Mutating a nanobody against a Nitrospirota DUF488 protein

The target is a DUF488 domain-containing protein from Nitrospirota, with this sequence: MRLITRSFDNIPPEDQGYTVYAISTTKPQRYRDVTILWLFVPTYDAQIEYNKTKDSNKLNERMITILKHRASAIEDWVKSNSNAKICLVCWENLASCHRKLVADAIREAGEKAGVSVIVDIG

The starting binder is a nanobody, numbered sequentially along its chain: QVQLVESGGGLVRTGGSLRLSCAASGSSSSFSLFKWYRQAPGLQREWIATIDDEDAVYYASSVEGRFTGSRENEETVYLYLNNLEPEDTAVYYCEVLMLVSNRFYWGQGTQVTVSS

The two are predicted to dock like this:
Amino acid sequence: MRLITRSFDNIPPEDQGYTVYAISTTKPQRYRDVTILWLFVPTYDAQIEYNKTKDSNKLNERMITILKHRASAIEDWVKSNSNAKICLVCWENLASCHRKLVADAIREAGEKAGVSVIVDIG
Amino acid sequence: QVQLVESGGGLVRTGGSLRLSCAASGSSSSFSLFKWYRQAPGLQREWIATIDDEDAVYYASSVEGRFTGSRENEETVYLYLNNLEPEDTAVYYCEVLMLVSNRFYWGQGTQVTVSS
Repeated sequence: MRLITRSFDNIPPEDQGYTVYAISTTKPQRYRDVTILWLFVPTYDAQIEYNKTKDSNKLNERMITILKHRASAIEDWVKSNSNAKICLVCWENLASCHRKLVADAIREAGEKAGVSVIVDIG
Repeated sequence: QVQLVESGGGLVRTGGSLRLSCAASGSSSSFSLFKWYRQAPGLQREWIATIDDEDAVYYASSVEGRFTGSRENEETVYLYLNNLEPEDTAVYYCEVLMLVSNRFYWGQGTQVTVSS
């Protein structure tokens, strides 16, 4: 598996062969057709809490807990995508910082599943 | 393939109660997120409740305090409809999101009719 993370402004050209997924519920209008990968999106209450508080550190703490809760599903997803080239995209601001947390969760799941995961965080 | 079946609808008088069920058959053991919607004749579907993969439940303001959602397991959720009114008359739909496959599935709906 080859995994890269990028902001919406840095999506690789199509000829590089990455399948692109958004890991945020909101997307720029020009990328509205990018598929959301819900496995890596915060739960509804985590999103509501962030919208009320604008506390990015609290959202990241919630994301760590969410990703641990989903750990077995992430392992199954990694097994199903063991030969894929995947680009995960989100916003470049602090609310989008969770893409490193997601990449770390995927790497850990790859180790448990015996799947090689090559990661480039951007 | 995943198949959703809603059940528990029927005819009930104003002030009555019903329990709706949603069962996802043919699913993997993956994490799931369930949503309840309803659609009255001539209207668009209205979101009414979400049961997330952590079993937290969220409601639309139109039903909060009267409706209660719960999860029995990864394949089955309920919606308890209390203090029903004629405006609650609709077809009630369940949607499931299977987090591993990133796939959405819909049921055929169950009719709820509230008479005065």

All structures and binding outcomes below come from computation, and none has been measured.

What happens when the binder's Ser28 goes to Asn and Tyr58 to His? The design is a better predicted binder and replaces the start as the reference, the best design so far. Position 28, in CDR1, has no lasting target contact either way. In CDR2, His58 keeps the tyrosine's packing on target Tyr44 and Asp45 and its hydrogen bond to Asp45, and also reaches Ile48. That makes His58 the likelier cause, though the mutations are not tested separately.

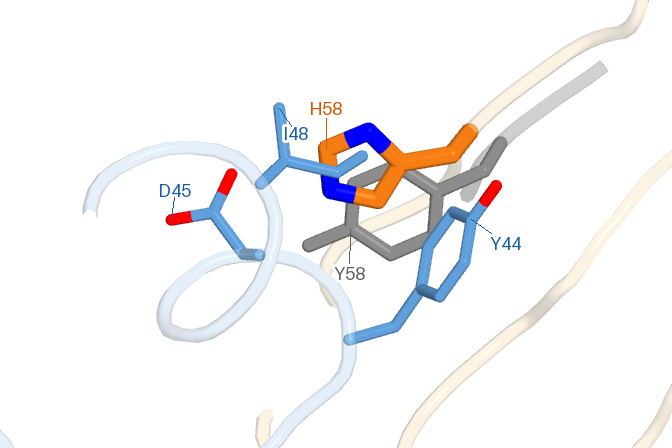
Tyr58 to His beside target Tyr44, Asp45 and Ile48, with the old side chain gray, the new one orange and target residues blue. The close-ups each come from a single predicted structure, whose polar contacts are dashed; only those that persist from model to model count as bonds in the text.

How about Phe31 to Lys with Asn102 to Leu? The predicted effect is strongly negative, and no reliable pose emerges. In the reference, Phe31 lies against target His69, Arg70 and Ala73, while Asn102 in CDR3 hydrogen bonds to the backbone of target Ile36 and Trp38 and touches Leu37. A leucine side chain cannot make those bonds, and lysine may be unwelcome near Arg70.

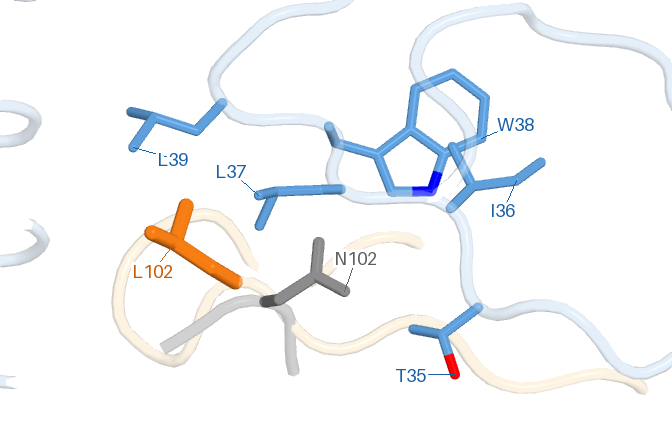
Asn102 to Leu, with target residues Thr35 through Leu39.

What comes of Asp53 to Ser and Leu97 to Ile? The pair is predicted to destabilize the complex. Asp53 in CDR2 has a salt bridge to target Arg70 and a backbone hydrogen bond with His69, whereas serine only grazes them. Ile97 in CDR3 still meets target Trp38. The binder's Glu54 switches its salt bridge from target Arg62 to Arg70, apparently without making up for the lost aspartate.

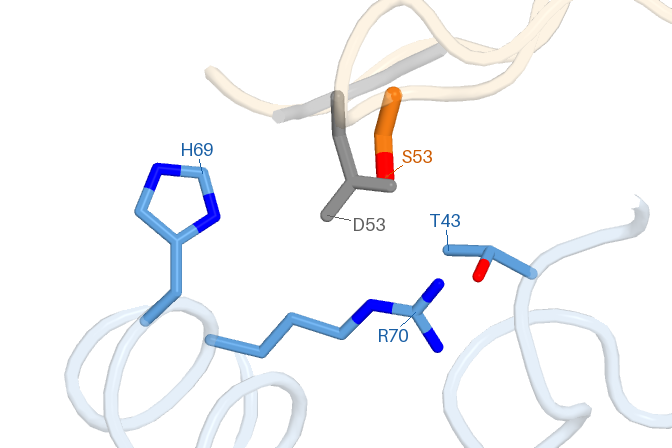
Asp53 to Ser near target Thr43, His69 and Arg70.

What does His58 to Glu do on its own? It gives a far poorer predicted binder. Glu58 keeps target Tyr44 but loses Asp45 and Ile48, probably because its carboxylate is repelled by that of Asp45. The pose shifts too, and the binder's Phe31 comes off the target helix bearing His69, Arg70 and Ala73.

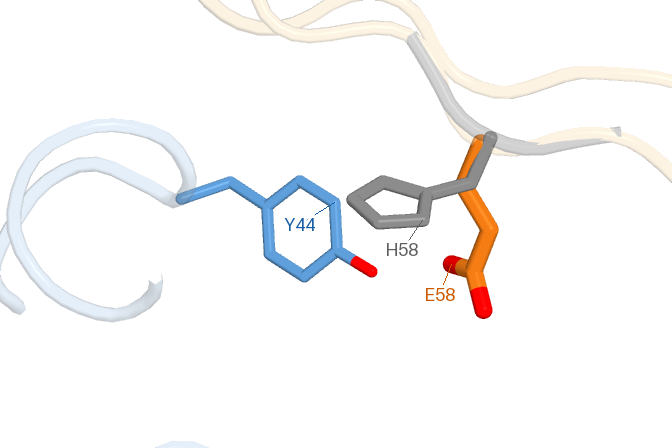
His58 to Glu beside target Tyr44, with the old binder laid onto the new pose.

And Glu54 to Gln together with Asn102 to Gly? They are predicted to destabilize the complex severely, leaving no dependable pose. Glu54 rests on target Thr43 and His69 and pairs with Arg62, a salt bridge that neutral glutamine cannot form. Glycine removes the side chain that holds the target's Ile36 to Trp38 loop. Either loss could matter, but this is another large drop with Asn102 missing.

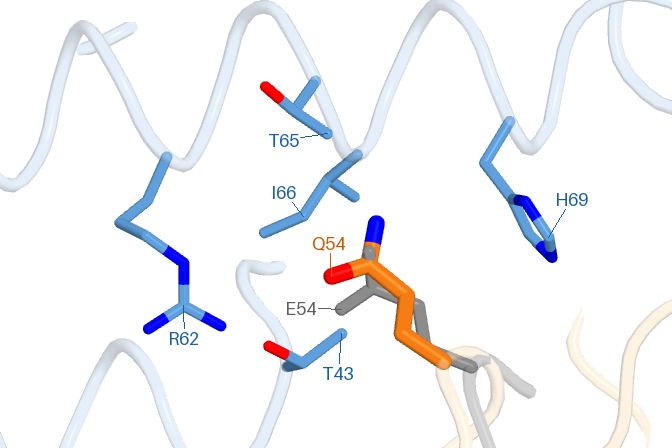
Glu54 to Gln among target Thr43, Arg62, Thr65, Ile66 and His69.

How does the binder fare with Phe31 to His and Asp53 to His? The predicted effect is negative. His31 gains a hydrogen bond to target Ser72 and stays on Ala73, but leaves His69 and Arg70. His53 only brushes target His69 and has no salt bridge to Arg70. As with serine there, the missing negative charge is a plausible cost.

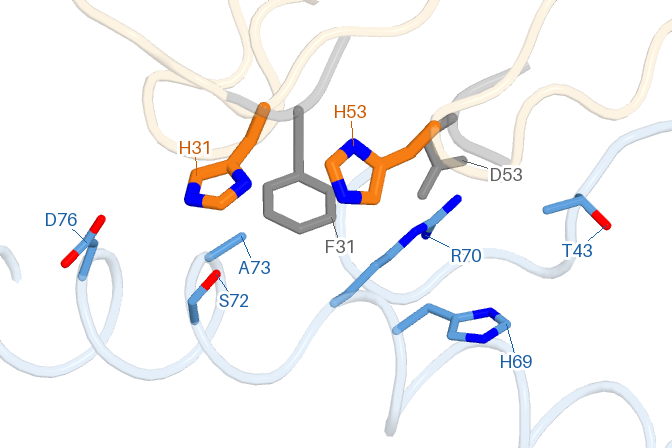
Phe31 to His and Asp53 to His, with target residues including His69, Arg70, Ser72 and Ala73.

What is the effect of Val57 to Thr? Predicted binding is essentially unchanged, and the reference stays. Neither side chain at this CDR2 position makes steady contact with the target, which may explain why a polar residue of similar shape is tolerated. The binder's Val100 loses touch with target Asp76 at no evident cost.

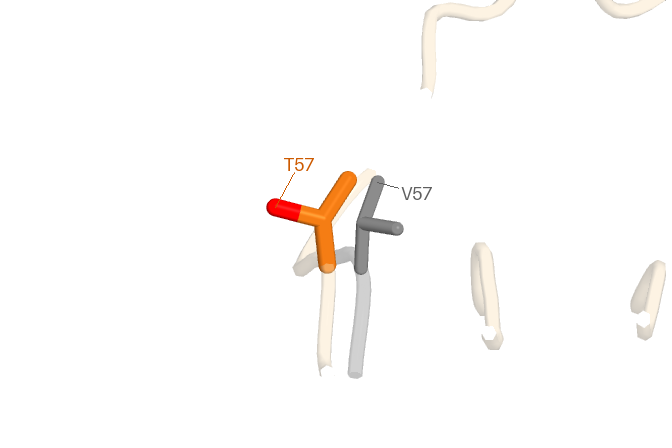
Val57 to Thr, with no target residue close enough to be drawn.

What if His58 goes to Asn and Leu97 to Trp? The design is a much poorer predicted binder, with no trustworthy pose. Asparagine lacks the ring that His58 sets against target Tyr44, Asp45 and Ile48. Tryptophan is far bulkier than Leu97 and may crowd target Trp38, though without a pose the cause remains uncertain.

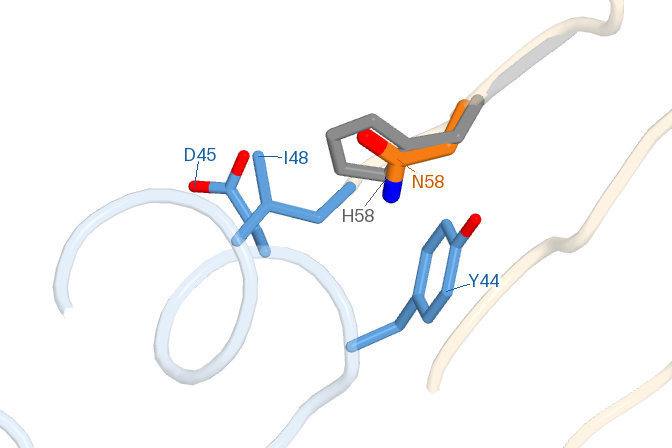
His58 to Asn near target Tyr44, Asp45 and Ile48.

Where do Phe31 to Tyr and Asp52 to Phe lead? They are predicted to destabilize the complex greatly. Tyr31 sits on target Ser72 and Ala73, away from His69 and Arg70. Phe52 in CDR2 keeps the aspartate's contact with target Thr43 and adds Tyr44, but the binder's His58 loses its hydrogen bond to Asp45 and Glu54 its salt bridge to Arg62. The larger side chains may be pushing their neighbors out of place.

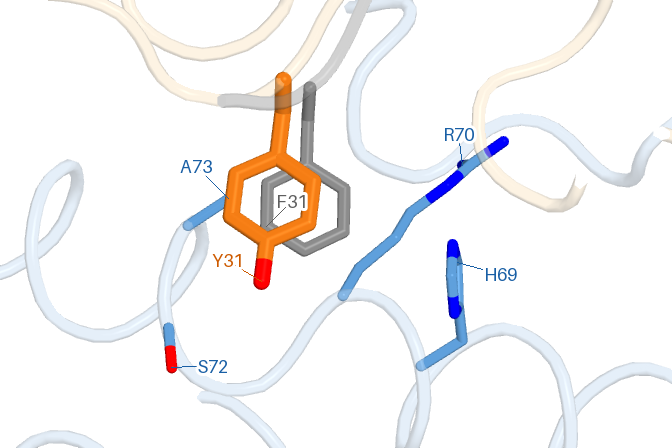
Phe31 to Tyr beside target His69, Arg70, Ser72 and Ala73.

What about Asn102 to Leu with Phe104 to Tyr? The predicted effect is strongly negative, and the binder finds no settled pose. Phe104 in CDR3 leans on target Trp38, and tyrosine adds only a hydroxyl to its ring. Leucine gives up the hydrogen bonds to the backbone of target Ile36 and Trp38, which seems the more serious change.

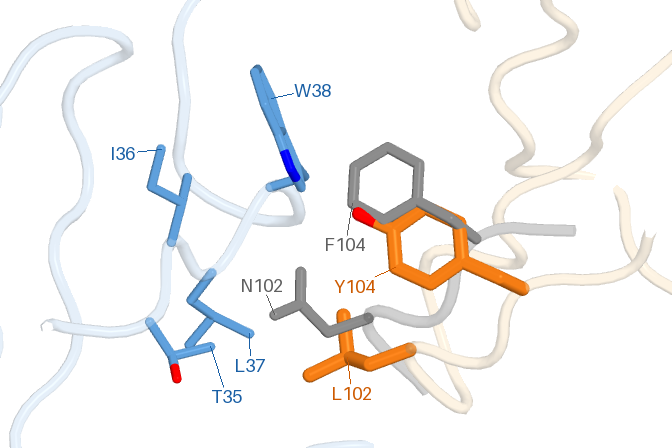
Asn102 to Leu and Phe104 to Tyr, with target Thr35, Ile36, Leu37 and Trp38.

How does Glu54 to Met turn out? It is predicted to stabilize the complex, and the design becomes the reference. Methionine gives up target Thr43 and the Arg62 salt bridge, stays on His69 and gains Ile66. A flexible nonpolar chain probably suits this helix face, and it is cheaper to bury than a charge. The gain comes even though the binder's His58 loses target Ile48 and its hydrogen bond to Asp45, and binder Asp52 ends up near the like charge of Asp45.

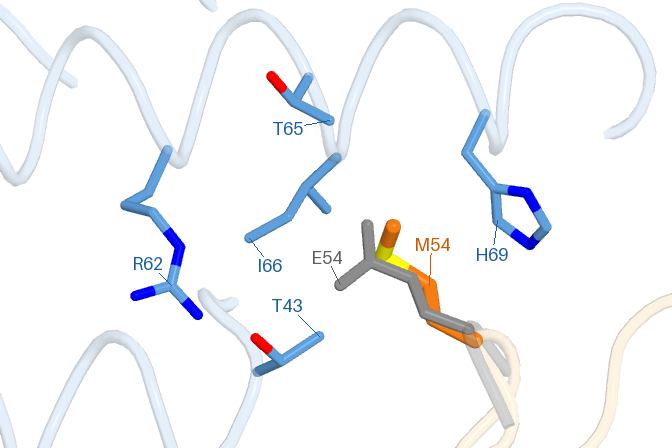
Glu54 to Met among target Thr43, Arg62, Thr65, Ile66 and His69.

What follows from Phe31 to Val and Leu33 to Ile? This is a better predicted binder and the new reference. Val31 keeps only target Ala73, letting go of His69 and Arg70, and position 33 in CDR1 has no lasting target contact before or after. The contacts do not explain the gain. The two beta-branched residues may steady CDR1, but neither can be credited alone.

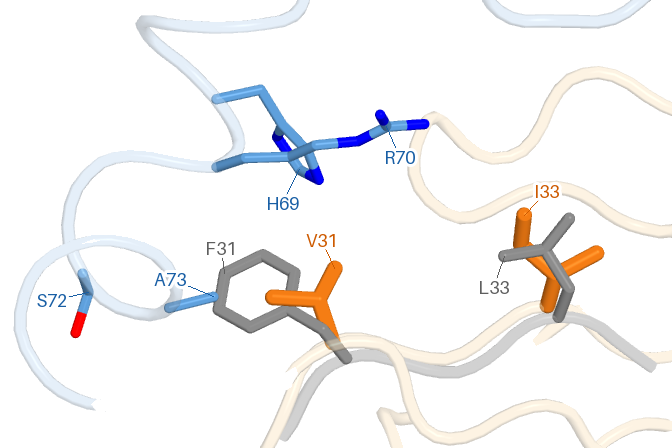
Phe31 to Val and Leu33 to Ile near target His69, Arg70, Ser72 and Ala73.

What do Ile33 to Tyr and Met54 to Tyr bring? Their predicted effect is negative. Tyr33 now reaches the target, hydrogen bonding to Arg70. Tyr54 keeps target Ile66 and His69, and adds packing on Thr65 and a hydrogen bond to its backbone. These gains do not account for the result, though fitting two large rings may carry a cost in strain.

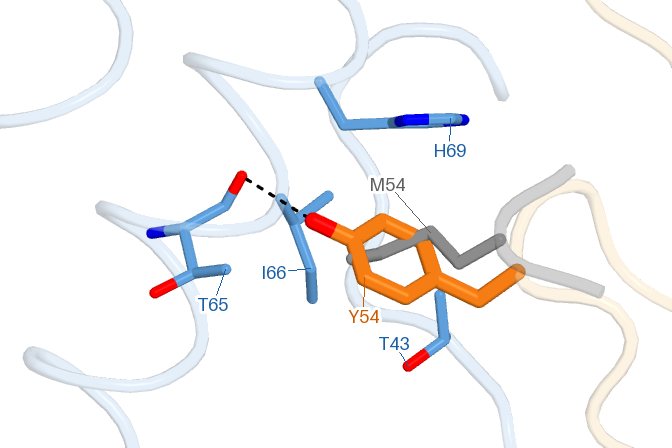
Met54 to Tyr beside target Thr43, Thr65, Ile66 and His69.

How does CDR3 respond to Leu99 to Phe and Asn102 to Met? The design is a far poorer predicted binder. Phe99 touches target Trp38, Leu39 and Arg70, as leucine does. Met102 lies along target Leu37, Trp38 and Leu39 but makes no backbone hydrogen bonds, and the binder's Val100 loses target Ala73, Asp76 and Trp77. Nonpolar contact apparently cannot replace the asparagine's anchoring, although the larger Phe99 may also displace the loop.

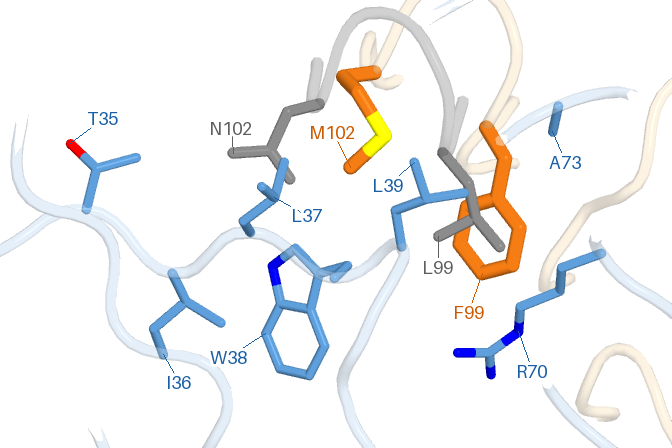
Leu99 to Phe and Asn102 to Met, with target Thr35 through Leu39, Arg70 and Ala73.

What does Leu97 to Phe do alone? It is predicted to destabilize the complex. Phe97 still meets target Trp38, but the binder's Leu99 loses that tryptophan and His58 loses target Asp45. The ring seems to take up room that Leu99 needs, which supports the suspicion of crowding with tryptophan at position 97.

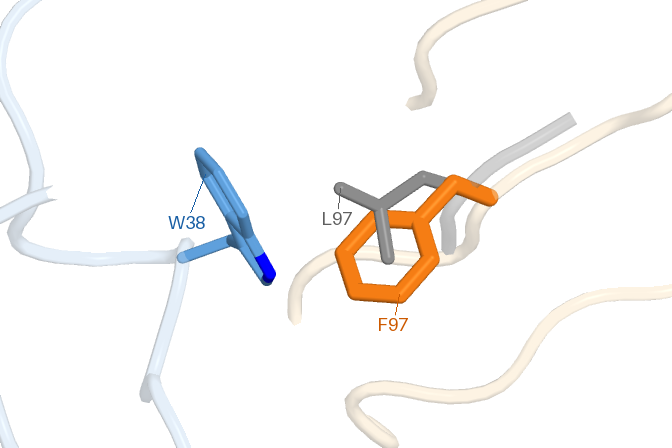
Leu97 to Phe beside target Trp38.

What happens with Ala56 to Ser and His58 to Ser? The predicted effect is about neutral, and the reference is kept. Ser58 stays on target Tyr44 but loses Asp45. Meanwhile Ser56 in CDR2 hydrogen bonds to Asp45, which alanine only skims. One change may offset the other, so a ring at position 58 does not appear essential.

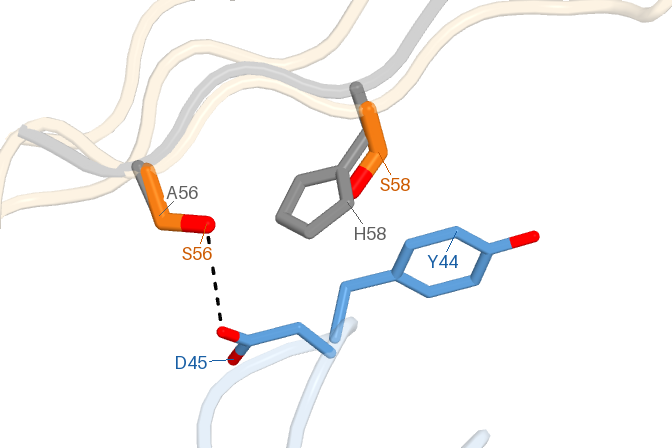
Ala56 to Ser and His58 to Ser near target Tyr44 and Asp45.

And Asp52 to Glu with Leu99 to Tyr? The result is a poorer predicted binder. Glu52 trades the aspartate's closeness to target Asp45 for contact with Thr43 and a hydrogen bond to the Tyr44 backbone. Tyr99 keeps target Trp38, Leu39 and Arg70 and adds a hydrogen bond to Arg70. However, binder Asp53 loses its backbone hydrogen bond with target His69, binder His58 leaves Asp45, and binder Val100 leaves Trp77. Those losses may outweigh the new bonds.

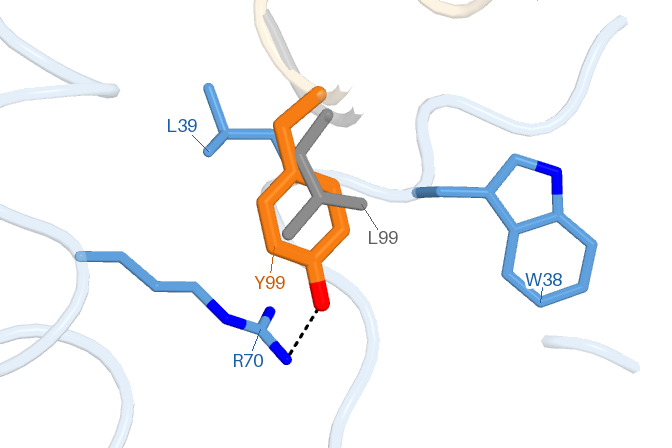
Leu99 to Tyr beside target Trp38, Leu39 and Arg70.

Which design is best overall? It carries Ser28 to Asn, Phe31 to Val, Leu33 to Ile, Glu54 to Met and Tyr58 to His, and is a far better predicted binder than the start, with a confidently modelled interface. Its sequence is: QVQLVESGGGLVRTGGSLRLSCAASGSNSSVSIFKWYRQAPGLQREWIATIDDMDAVHYASSVEGRFTGSRENEETVYLYLNNLEPEDTAVYYCEVLMLVSNRFYWGQGTQVTVSS

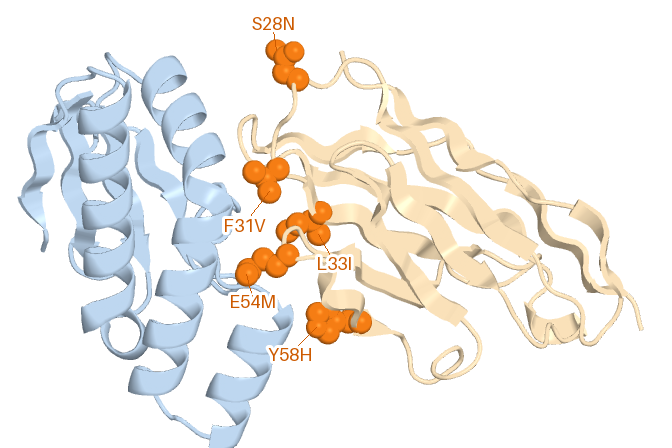
The whole final complex, with the target pale blue, the binder pale orange and side chains that differ from the start as orange spheres.

What does this target want from a binder? At the target's loop around Trp38, the predictions favor Asn102 bonding to the backbone, with Leu97, Leu99 and Phe104 gathered around the tryptophan. Every design that replaces Asn102 is a far poorer predicted binder, although it is never mutated alone. Along the target's helices, they favor an acidic Asp53 for Arg70, a flexible nonpolar Met54 for Ile66 and His69, and compact valines at binder positions 31 and 100 near Ala73, the former tested only together with Ile33. At target Tyr44 and Asp45, His58 is favored, and serines at 56 and 58 do about as well.

The predictions argue against an acid at binder position 58 and an aromatic ring at 97 or, less certainly, at 99. They also caution against adding bulk for extra hydrogen bonds, since designs that do so here repeatedly come out as poorer predicted binders.